Mutating a minibinder against anthranilate synthase

The target is anthranilate synthase from Lactobacillaceae.

Target sequence: MQYKTRKDELKVELLIDNYDSFTYNLYQLIGRLTPDVRVIKNDDLTVAAIKALQPDHIILSPGPGTPAHTGVSPQVVQQLAGQVPILGICMGLEVMVTAFGGSLQGAQHLVHGQATLMHVQPSSLFKDCPMQFMAARYHSLVADAGRLPVNFRIIGTSDDQEIMAVEDVGRQLYGVQFHPESIMTPAAVGEQLIRNFLALKH

Starting binder sequence: DFRKYLYVGAKLDKDKDYEVLRLSKAEIEKLNDAGFDVANSQIVKFEVLSVDKESGKTATGLIELMARDGKTAKFKIKAKVVDPNQ

A model of the two together, with the target as the first chain:
């Protein structure tokens, strides 16, 4: 009866809320794929307390402001990289890049509430995804390609060559600048991206 | 089941951390009855107008919904403070 043992396994899919209005759209996207989603605000728990939860995956939400003001999120990335898969969305990507010494720069065009074309490369995150798709954007900053931390690989870009997705496979870090949870991102793409991430194991 | 409800994060007071708010089925139906297709829409903003003084757990606010074509509309509704993990 091999199917029964996996039903009983306790899992924790931790969503860290960086105080974004869209966090609960992301929560609902994750919830369509797994019942094991748990949400904390970025100032609810210390990194030590987060480690004690033994999360199977960590997702960093979008958020307002700067990556330096995202509560525990920079420390989660710095201290848990390589120990648990971490996905950063929008602000969450910016946290990852800056936590490892990378820089942000002003986006060439302000994109707020528009879908634009993404060009992605074969990767664990984009397995079974189209290599081009429209995705919603709500950001004024992008990672500076000239100062990207050395272990990050660019796995997605916009038409104007701005960074839209990165990975560091060795440290189990994944980031997207676009919003997979937005109604303006094809649901099949948003769900496939999150499914691929949740399938990564430590 | 969080799949049956709509949730949004909002500050109940500008000087406090935000809370998780949930729209009831009755509030969702009120939006549909006003002619907005909630099933094909997404919450993009909730601006708190007032909080029930006695409980501190019910807010009246302006919800902004976005349709797939990017059009938005605002509605006055009630939502309740919840723990999304329960």
């Amino acid at each position: 009866m091999q199917y029964k043992t996996r039903k009983d396994e306790l899992k924790v899919e931790l969503l860290i809320d960086n105080y974004d209005s869209f966090t609960y759209n992301l929560y609902q996207l994750i919830g369509r794929l797994t019942p094991d989603v748990r949400v904390i605000k970025n100032d609810d728990l210390t990194v030590a307390a987060i480690k004690a939860l033994q999360p199977d995956h960590i997702i960093l939400s979008p958020g307002p402001g700067t990556p330096a003001h995202t509560g525990v999120s920079p420390q989660v990335v710095q201290q848990l990289a390589g120990q648990v898969p971490i996905l950063g969305i929008c602000m969450g990507l910016e946290v990852m890049v800056t936590a490892f010494g990378g820089s942000l720069q002003g986006a060439q065009h302000l994109v707020h509430g528009q879908a634009t074309l993404m060009h992605v490369q074969p990767s664990s995150l984009f397995k079974d995804c189209p290599m081009q798709f429209m995705a919603a954007r709500y950001h004024s900053l992008v990672a500076d390609a000239g100062r990207l931390p050395v272990n990050f690989r660019i796995i997605g870009t916009s038409d104007d060559q701005e960074i839209m997705a990165v990975e560091d496979v060795g440290r189990q870090l994944y980031g997207v600048q676009f919003h997979p949870e937005s109604i303006m991102t094809p649901a099949a793409v948003g769900e496939q991206l999150i499914r691929n991430f949740l399938a990564l194991k430590h | 089941d969080f799949r049956k409800y709509l949730y949004v994060g909002a500050k109940l007071d500008k000087d406090k951390d935000y809370e998780v708010l949930r729209l009831s089925k009755a509030e969702i139906e009120k939006l549909n009855d006003a002619g907005f297709d909630v099933a094909n829409s997404q919450i993009v903003k909730f601006e708190v107008l007032s909080v029930d003084k006695e409980s501190g757990k019910t807010a009246t606010g302006l919800i902004e919904l976005m349709a797939r074509d990017g059009k938005t509309a605002k509605f006055k509704i009630k939502a309740k403070v919840v723990d999304p993990n329960q």

Every structure and binding outcome here is a computed prediction, and none has been measured in an experiment.

Step 1. What's the binding verdict on R3D+Y18R+S55D? Result: Favorable, with stronger predicted binding than the starting design. In a binder loop, Y18 rests against target Y19 and makes a backbone hydrogen bond to target K41. R18 keeps the Y19 packing and trades the K41 bond for a salt bridge with target D17 and a hydrogen bond to the backbone of target D20. In another loop, R3D exchanges a hydrogen bond to the backbone of target G31 for contact with target R32. Loop position 55 stays off the interface, and binder M66 loses its contact with target M184. Both R18 and D3 meet an opposite charge, which plausibly explains the gain, though neither is tested alone. All three mutations are carried forward as the working design.

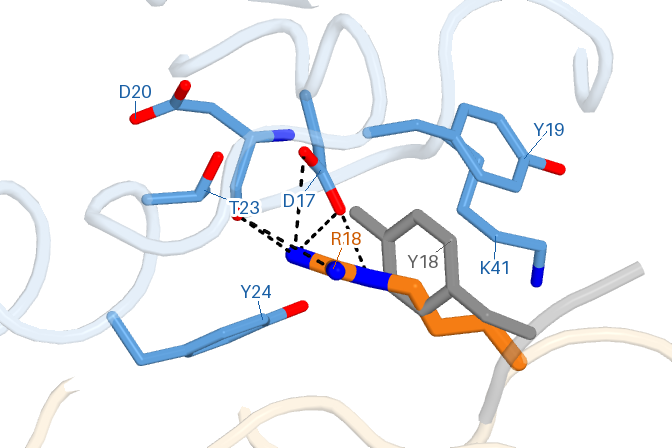
Y18R is shown with the old side chain in gray, the new one in orange, and target residues including D17, Y19, D20 and K41 in blue. Each close-up shows one of several predicted models, with close polar atoms joined by dashes; the text follows the consensus of the predictions, so the two can differ.

Step 2. Is the L23I variant better, worse, or the same as the working design for binding the target? Result: Better, by prediction. Position 23 lies in the binder's second strand, and neither leucine nor isoleucine makes lasting contact with the target. The differences appear elsewhere: binder L6 now packs against target Q28, binder M66 regains target M184, and binder Y5 loses a backbone hydrogen bond to Q28. Isoleucine branches at its beta carbon and generally suits strands, so it may help the sheet present its binding face, but that is an inference. L23I joins the working design.

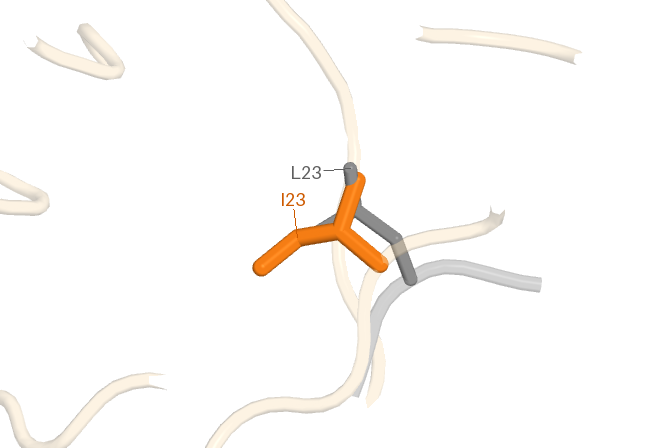
L23I is shown with no target residue near enough to draw.

Step 3. If we make K45D, do we lose affinity? Result: No, predicted affinity is kept. This position in the binder's third strand has no stable target partner as either lysine or aspartate. Reversing a charge can matter greatly beside a charged target residue, but here there seems to be no pairing to make or break. With nothing gained, the working design keeps K45.

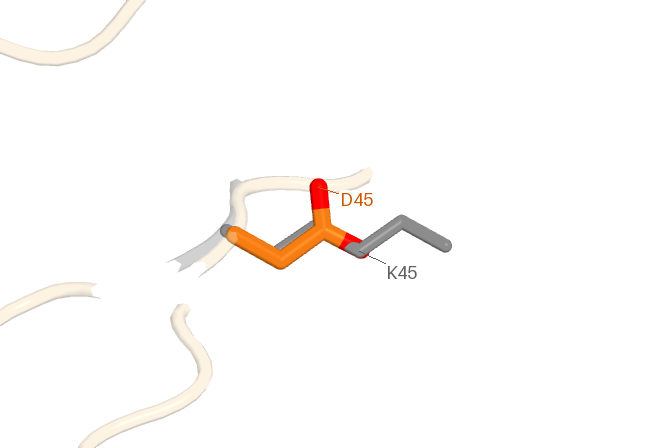
K45D is shown with no target residue within drawing range.

Step 4. What's the binding verdict on L6I? Result: Indifferent, with no real change in modelled binding. L6, in the binder's first strand, lies against target Q28, and isoleucine does the same. The two side chains are equal in size and similarly hydrophobic, and this contact appears insensitive to where the chain branches. L6 stays.

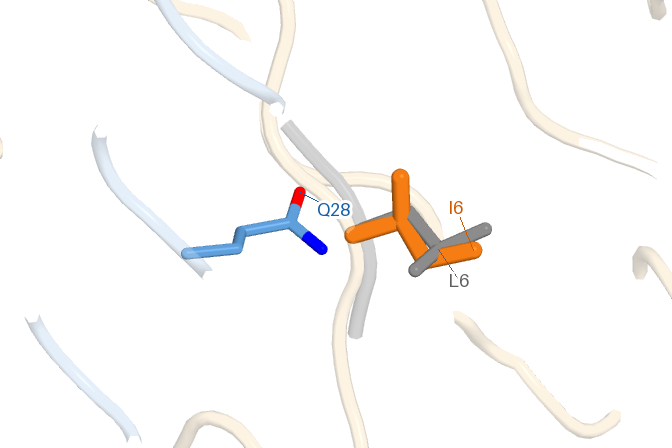
L6I is shown beside target Q28.

Step 5. Is R18H+V44E+R68E better, worse, or the same as the working design? Result: Far worse for predicted binding. Binder H18 still lies against target Y19 and makes a backbone hydrogen bond to target K41, but the salt bridge to D17 and the bond to D20 are gone. V44E, in the third strand, puts a carboxylate against the nonpolar ring of target F22. R68E, in a loop, keeps contact with target I183 but loses the hydrogen bond to its backbone, which a charged glutamate cannot donate. Binder Q42 also lets go of target N25 and E181, while at target Q28, backbone bonds from binder F2 and Y5 replace the L6 packing. Each mutation has a plausible cost, so the blame cannot be assigned to one, and none is kept.

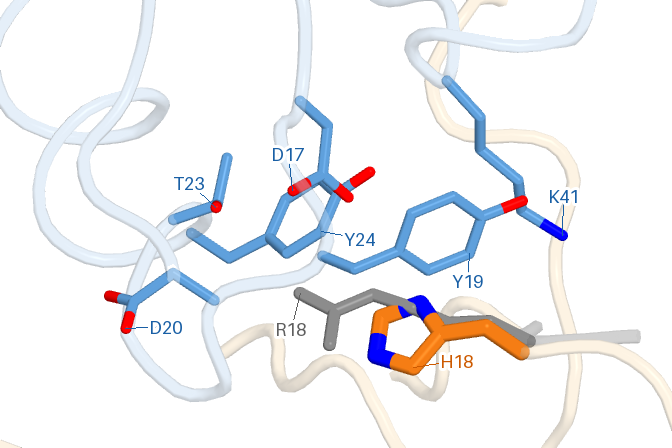
R18H is shown among target residues including D17, Y19, D20 and K41.

Step 6. If we make G9M+S41M+A67F, do we lose affinity? Result: Yes, computed affinity falls sharply. G9, in the binder's first strand, only grazes target Y24, whereas M9 packs against it, as binder P84 now does too. The larger side chains at loop position 41 and fourth-strand position 67 still only brush target I183. Meanwhile binder Q42 loses its hydrogen bond to the backbone of target E181 and its contact with S182, and binder V44 comes away from target F22. The added bulk may shift the binder out of a close fit, although the responsible mutation is not isolated. The working design is unchanged.

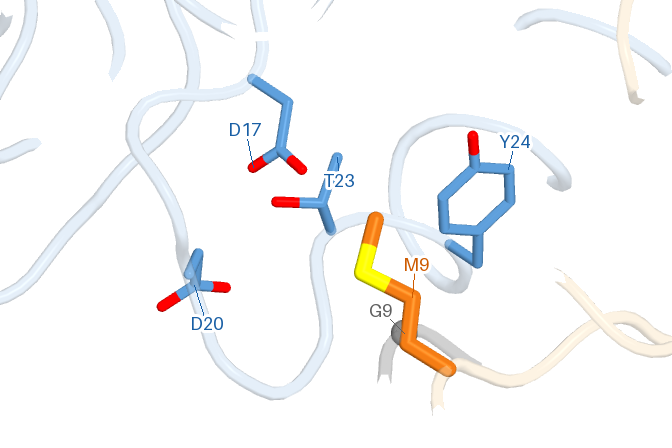
G9M is shown with target D17, D20, T23 and Y24.

Step 7. What's the binding verdict on P84Q? Result: Unfavorable, with weaker binding predicted. P84, in the loop near the binder's C terminus, nestles against target Y27 and V39 and makes a backbone hydrogen bond to Y27. Glutamine preserves the bond but gives up the packing, and binder R68 loses its hydrogen bond to target I183. A flexible, polar side chain is probably a poor substitute for a compact nonpolar ring on this hydrophobic patch. P84 is retained.

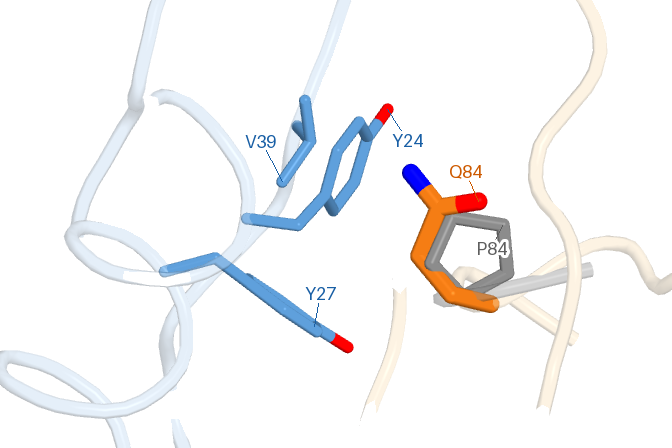
P84Q is shown with target Y24, Y27 and V39.

Step 8. Is V20L+S41G+A67I better, worse, or the same as the working design? Result: Far worse, as modelled. In the binder's second strand, V20 sits against target Y24, and leucine reaches target Y27 as well. Binder positions 41 and 67 lose their faint contact with the target around I183. Binder M66 picks up I183, but binder Y7 parts from Y24, L6 parts from target Q28, and R68 loses its bond to the I183 backbone. Leucine may crowd Y7 at the target's tyrosines, though the other two mutations could also contribute. All three are dropped.

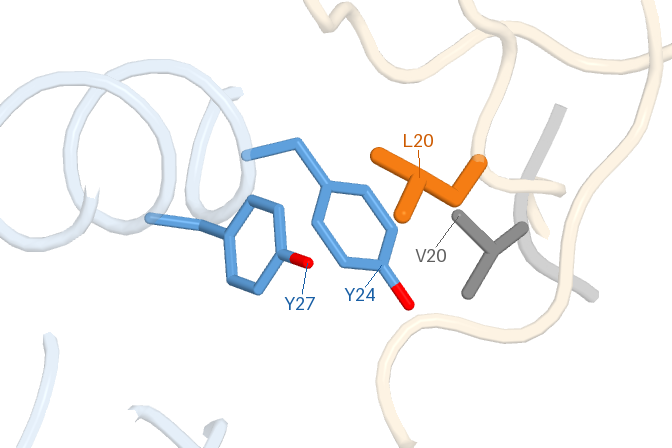
V20L is shown with target Y24 and Y27.

Step 9. If we make P84W, do we lose affinity? Result: Yes, predicted affinity drops steeply. Tryptophan covers target Y27 and V39, as proline does, and extends to target Y24. However, the backbone hydrogen bond to Y27 disappears, and neighboring binder N85 no longer rests on target R38. Together with P84Q, this suggests that proline supplies both a snug nonpolar contact and a useful loop shape, and that more hydrophobic surface cannot replace them. The working design keeps its proline.

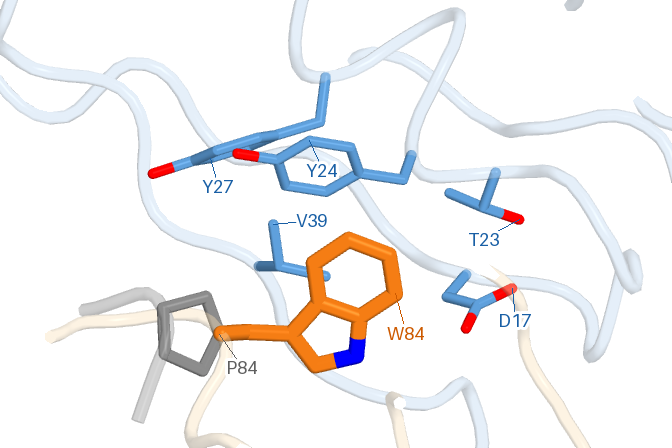
P84W is shown among target residues including Y24, Y27 and V39.

Step 10. What's the binding verdict on D3N+A26E+L31I? Result: Unfavorable, as binding is expected to weaken. In the current working design, binder D3 has no persistent target contact, while N3 touches target R32 but offers it no negative charge. Binder positions 26, in the first helix, and 31, in a loop, stay clear of the target. Binder Q42 swaps its hydrogen bond to target E181 for one to S182, binder M66 leaves target F22, and a backbone bond from binder Y5 replaces the L6 packing at target Q28. The cost may lie in these indirect shifts, but the contacts do not show which mutation causes them. None is adopted.

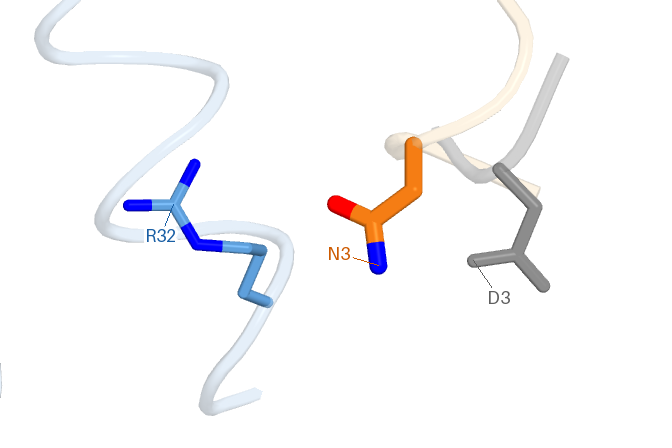
D3N is shown beside target R32.

Step 11. Is S41A+M66A+N85R better, worse, or the same as the working design? Result: Far worse in the prediction. The variant cannot be placed reliably on the target, so only the old contacts offer clues. M66, in the binder's fourth strand, spans target F22, Y138 and M184, a hydrophobic cluster that alanine is probably too short to fill. N85, in the binder's terminal loop, lies against target R38 and hydrogen-bonds to the backbone of target V39, so an arginine there could bring like charges together. Binder S41 only skims target I183. M66A and N85R are the likelier culprits, but neither is tested separately, and the working design stands.

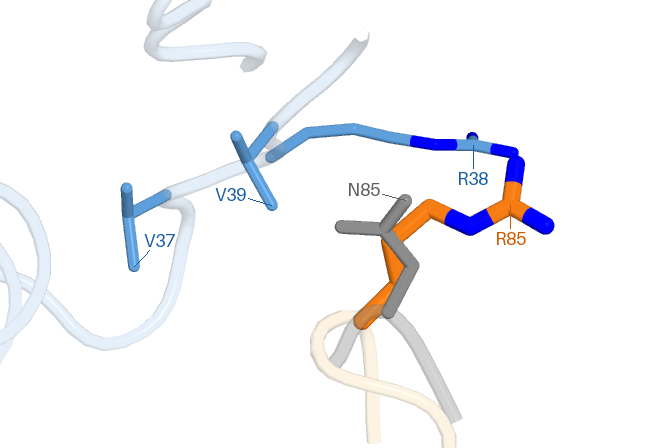
N85R is shown near target V37, R38 and V39, with the variant overlaid on the working design's pose.

Step 12. If we make K11E+R22Q+L31I, do we lose affinity? Result: No, computed affinity holds. Binder loop positions 11 and 31 and second-strand position 22 do not engage the target before or after. Binder R18 adds packing against target D17 and a backbone hydrogen bond to target K41, with no clear benefit. As with K45D, charge changes away from the interface seem to be tolerated. The presence of L31I here also hints that it is not the main problem in step 10. These mutations are not carried forward.

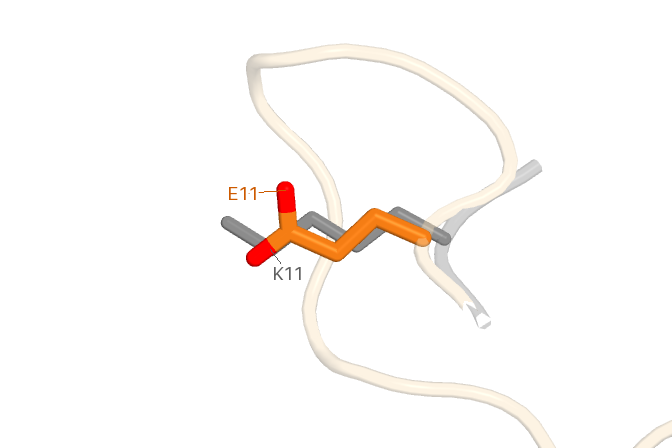
K11E is shown with no target residue close enough to appear.

Step 13. What's the binding verdict on V20I? Result: Strongly unfavorable, with much weaker predicted binding. Valine and isoleucine both pack against target Y24, and no other contact changes, so the contacts do not explain the loss. Isoleucine is larger by only one methylene group. Since the variant containing V20L also fares badly, a reasonable inference is that the space beside Y24 fits valine and little more. V20 stays.

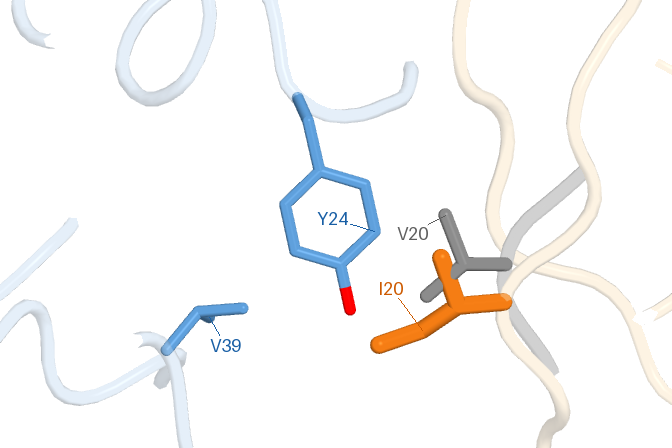
V20I is shown with target Y24 and V39.

Step 14. Is the Y7H variant better, worse, or the same as the working design? Result: Far worse for modelled binding. Y7, in the binder's first strand, lies across target Y24, Y27 and Q28 and makes a backbone hydrogen bond to Q28. With histidine, no dependable arrangement of the complex emerges, so its contacts are unknown. The smaller, more polar ring probably cannot cover the target's tyrosines as well. Because this mutation comes alone, it marks Y7 as a key residue, and the working design keeps it.

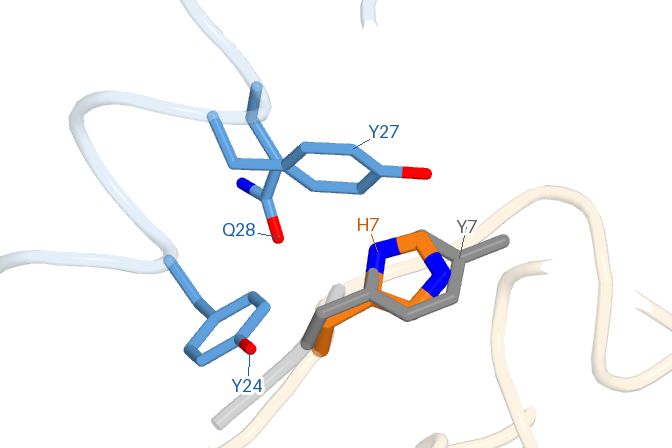
Y7H is shown near target Y24, Y27 and Q28, with the variant overlaid on the working design's pose.

Step 15. If we make F2V+V44L+M66H, do we lose affinity? Result: Yes, a large loss is predicted. F2, in the binder's opening loop, covers target Y27, Q28 and G31, while the smaller valine reaches only Q28, adding a backbone hydrogen bond there. Binder L44 meets target F22 as valine does. Binder H66 keeps target Y138 and M184 but misses F22. At target Q28, binder Y5 gains a backbone bond while Y7 loses its own and L6 loses its packing, and binder P84 slips off target V39. Thinner hydrophobic coverage of Y27 and F22 is a likely cause, though the three effects cannot be separated. None is kept.

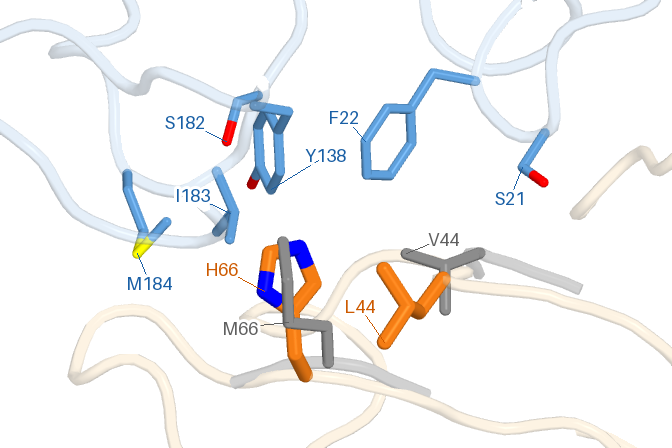
M66H and V44L are shown among target residues including F22, Y138, I183 and M184.

Step 16. What's the binding verdict on L6H? Result: Indifferent, with predicted binding about the same. Histidine replaces leucine's packing against target Q28 with a hydrogen bond to that residue, and binder R68 loses its bond to the backbone of target I183. Glutamine has both a nonpolar stem and a polar tip, which may explain why leucine, isoleucine and histidine all serve at binder position 6. The working design keeps L6.

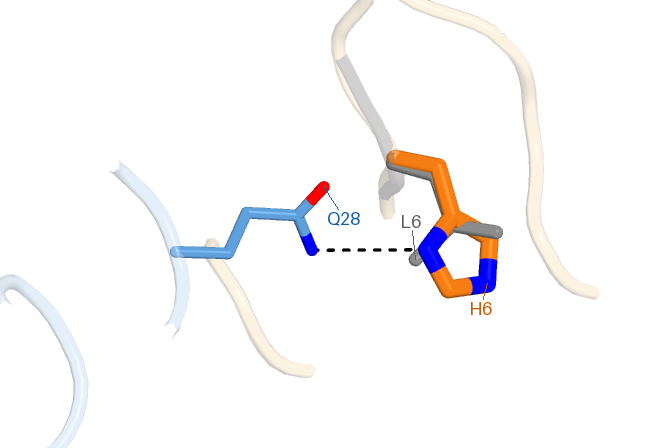
L6H is shown beside target Q28.

The best design overall is the working design from step 2, carrying R3D+Y18R+L23I+S55D. It is predicted to bind far better than the starting design, and its interface is modelled with confidence.

Final binder sequence: DFDKYLYVGAKLDKDKDREVLRISKAEIEKLNDAGFDVANSQIVKFEVLSVDKEDGKTATGLIELMARDGKTAKFKIKAKVVDPNQ

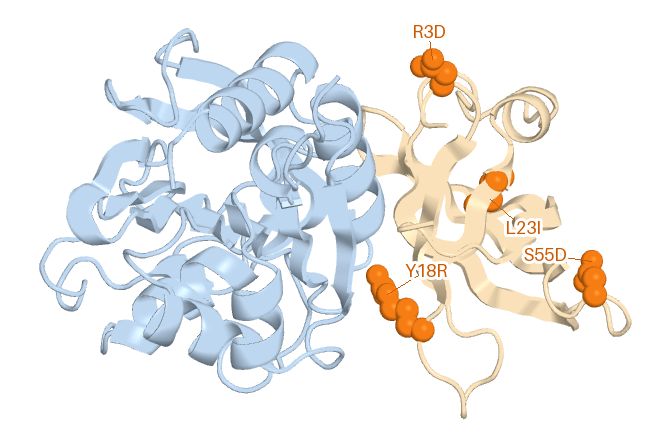
The whole final complex is shown with the target in pale blue, the binder in pale orange, and the side chains that differ from the start as orange spheres.

The predictions favor a binder that fits closely against the target helix bearing Y24, Y27 and Q28. That means tyrosine at binder position 7, valine at 20 and proline at 84, each supported by single mutations, and probably a large aromatic residue at 2. Position 6 accepts either a nonpolar side chain or a hydrogen-bonding one.

The remaining preferences are inferred from contacts and combined mutations. Arginine at binder position 18 suits target D17 and the backbone of D20. Valine at 44 and methionine at 66 together cover the hydrophobic cluster of target F22, Y138 and M184. Binder Q42, R68 and N85 offer polar side chains that bond to the target backbone at E181, I183 and V39, while the backbone of binder I43 bonds to target N25. Away from the interface, isoleucine is favored over leucine at binder position 23.

The predictions argue against enlarging binder V20, replacing Y7 or P84, and, less certainly, adding bulk at 9, 41 and 67, shortening M66, or placing acids at 44 and 68 or a positive charge at 85. Extra contact does not by itself improve predicted binding to this target, which appears to reward side chains of matching size and charge that leave the existing fit intact.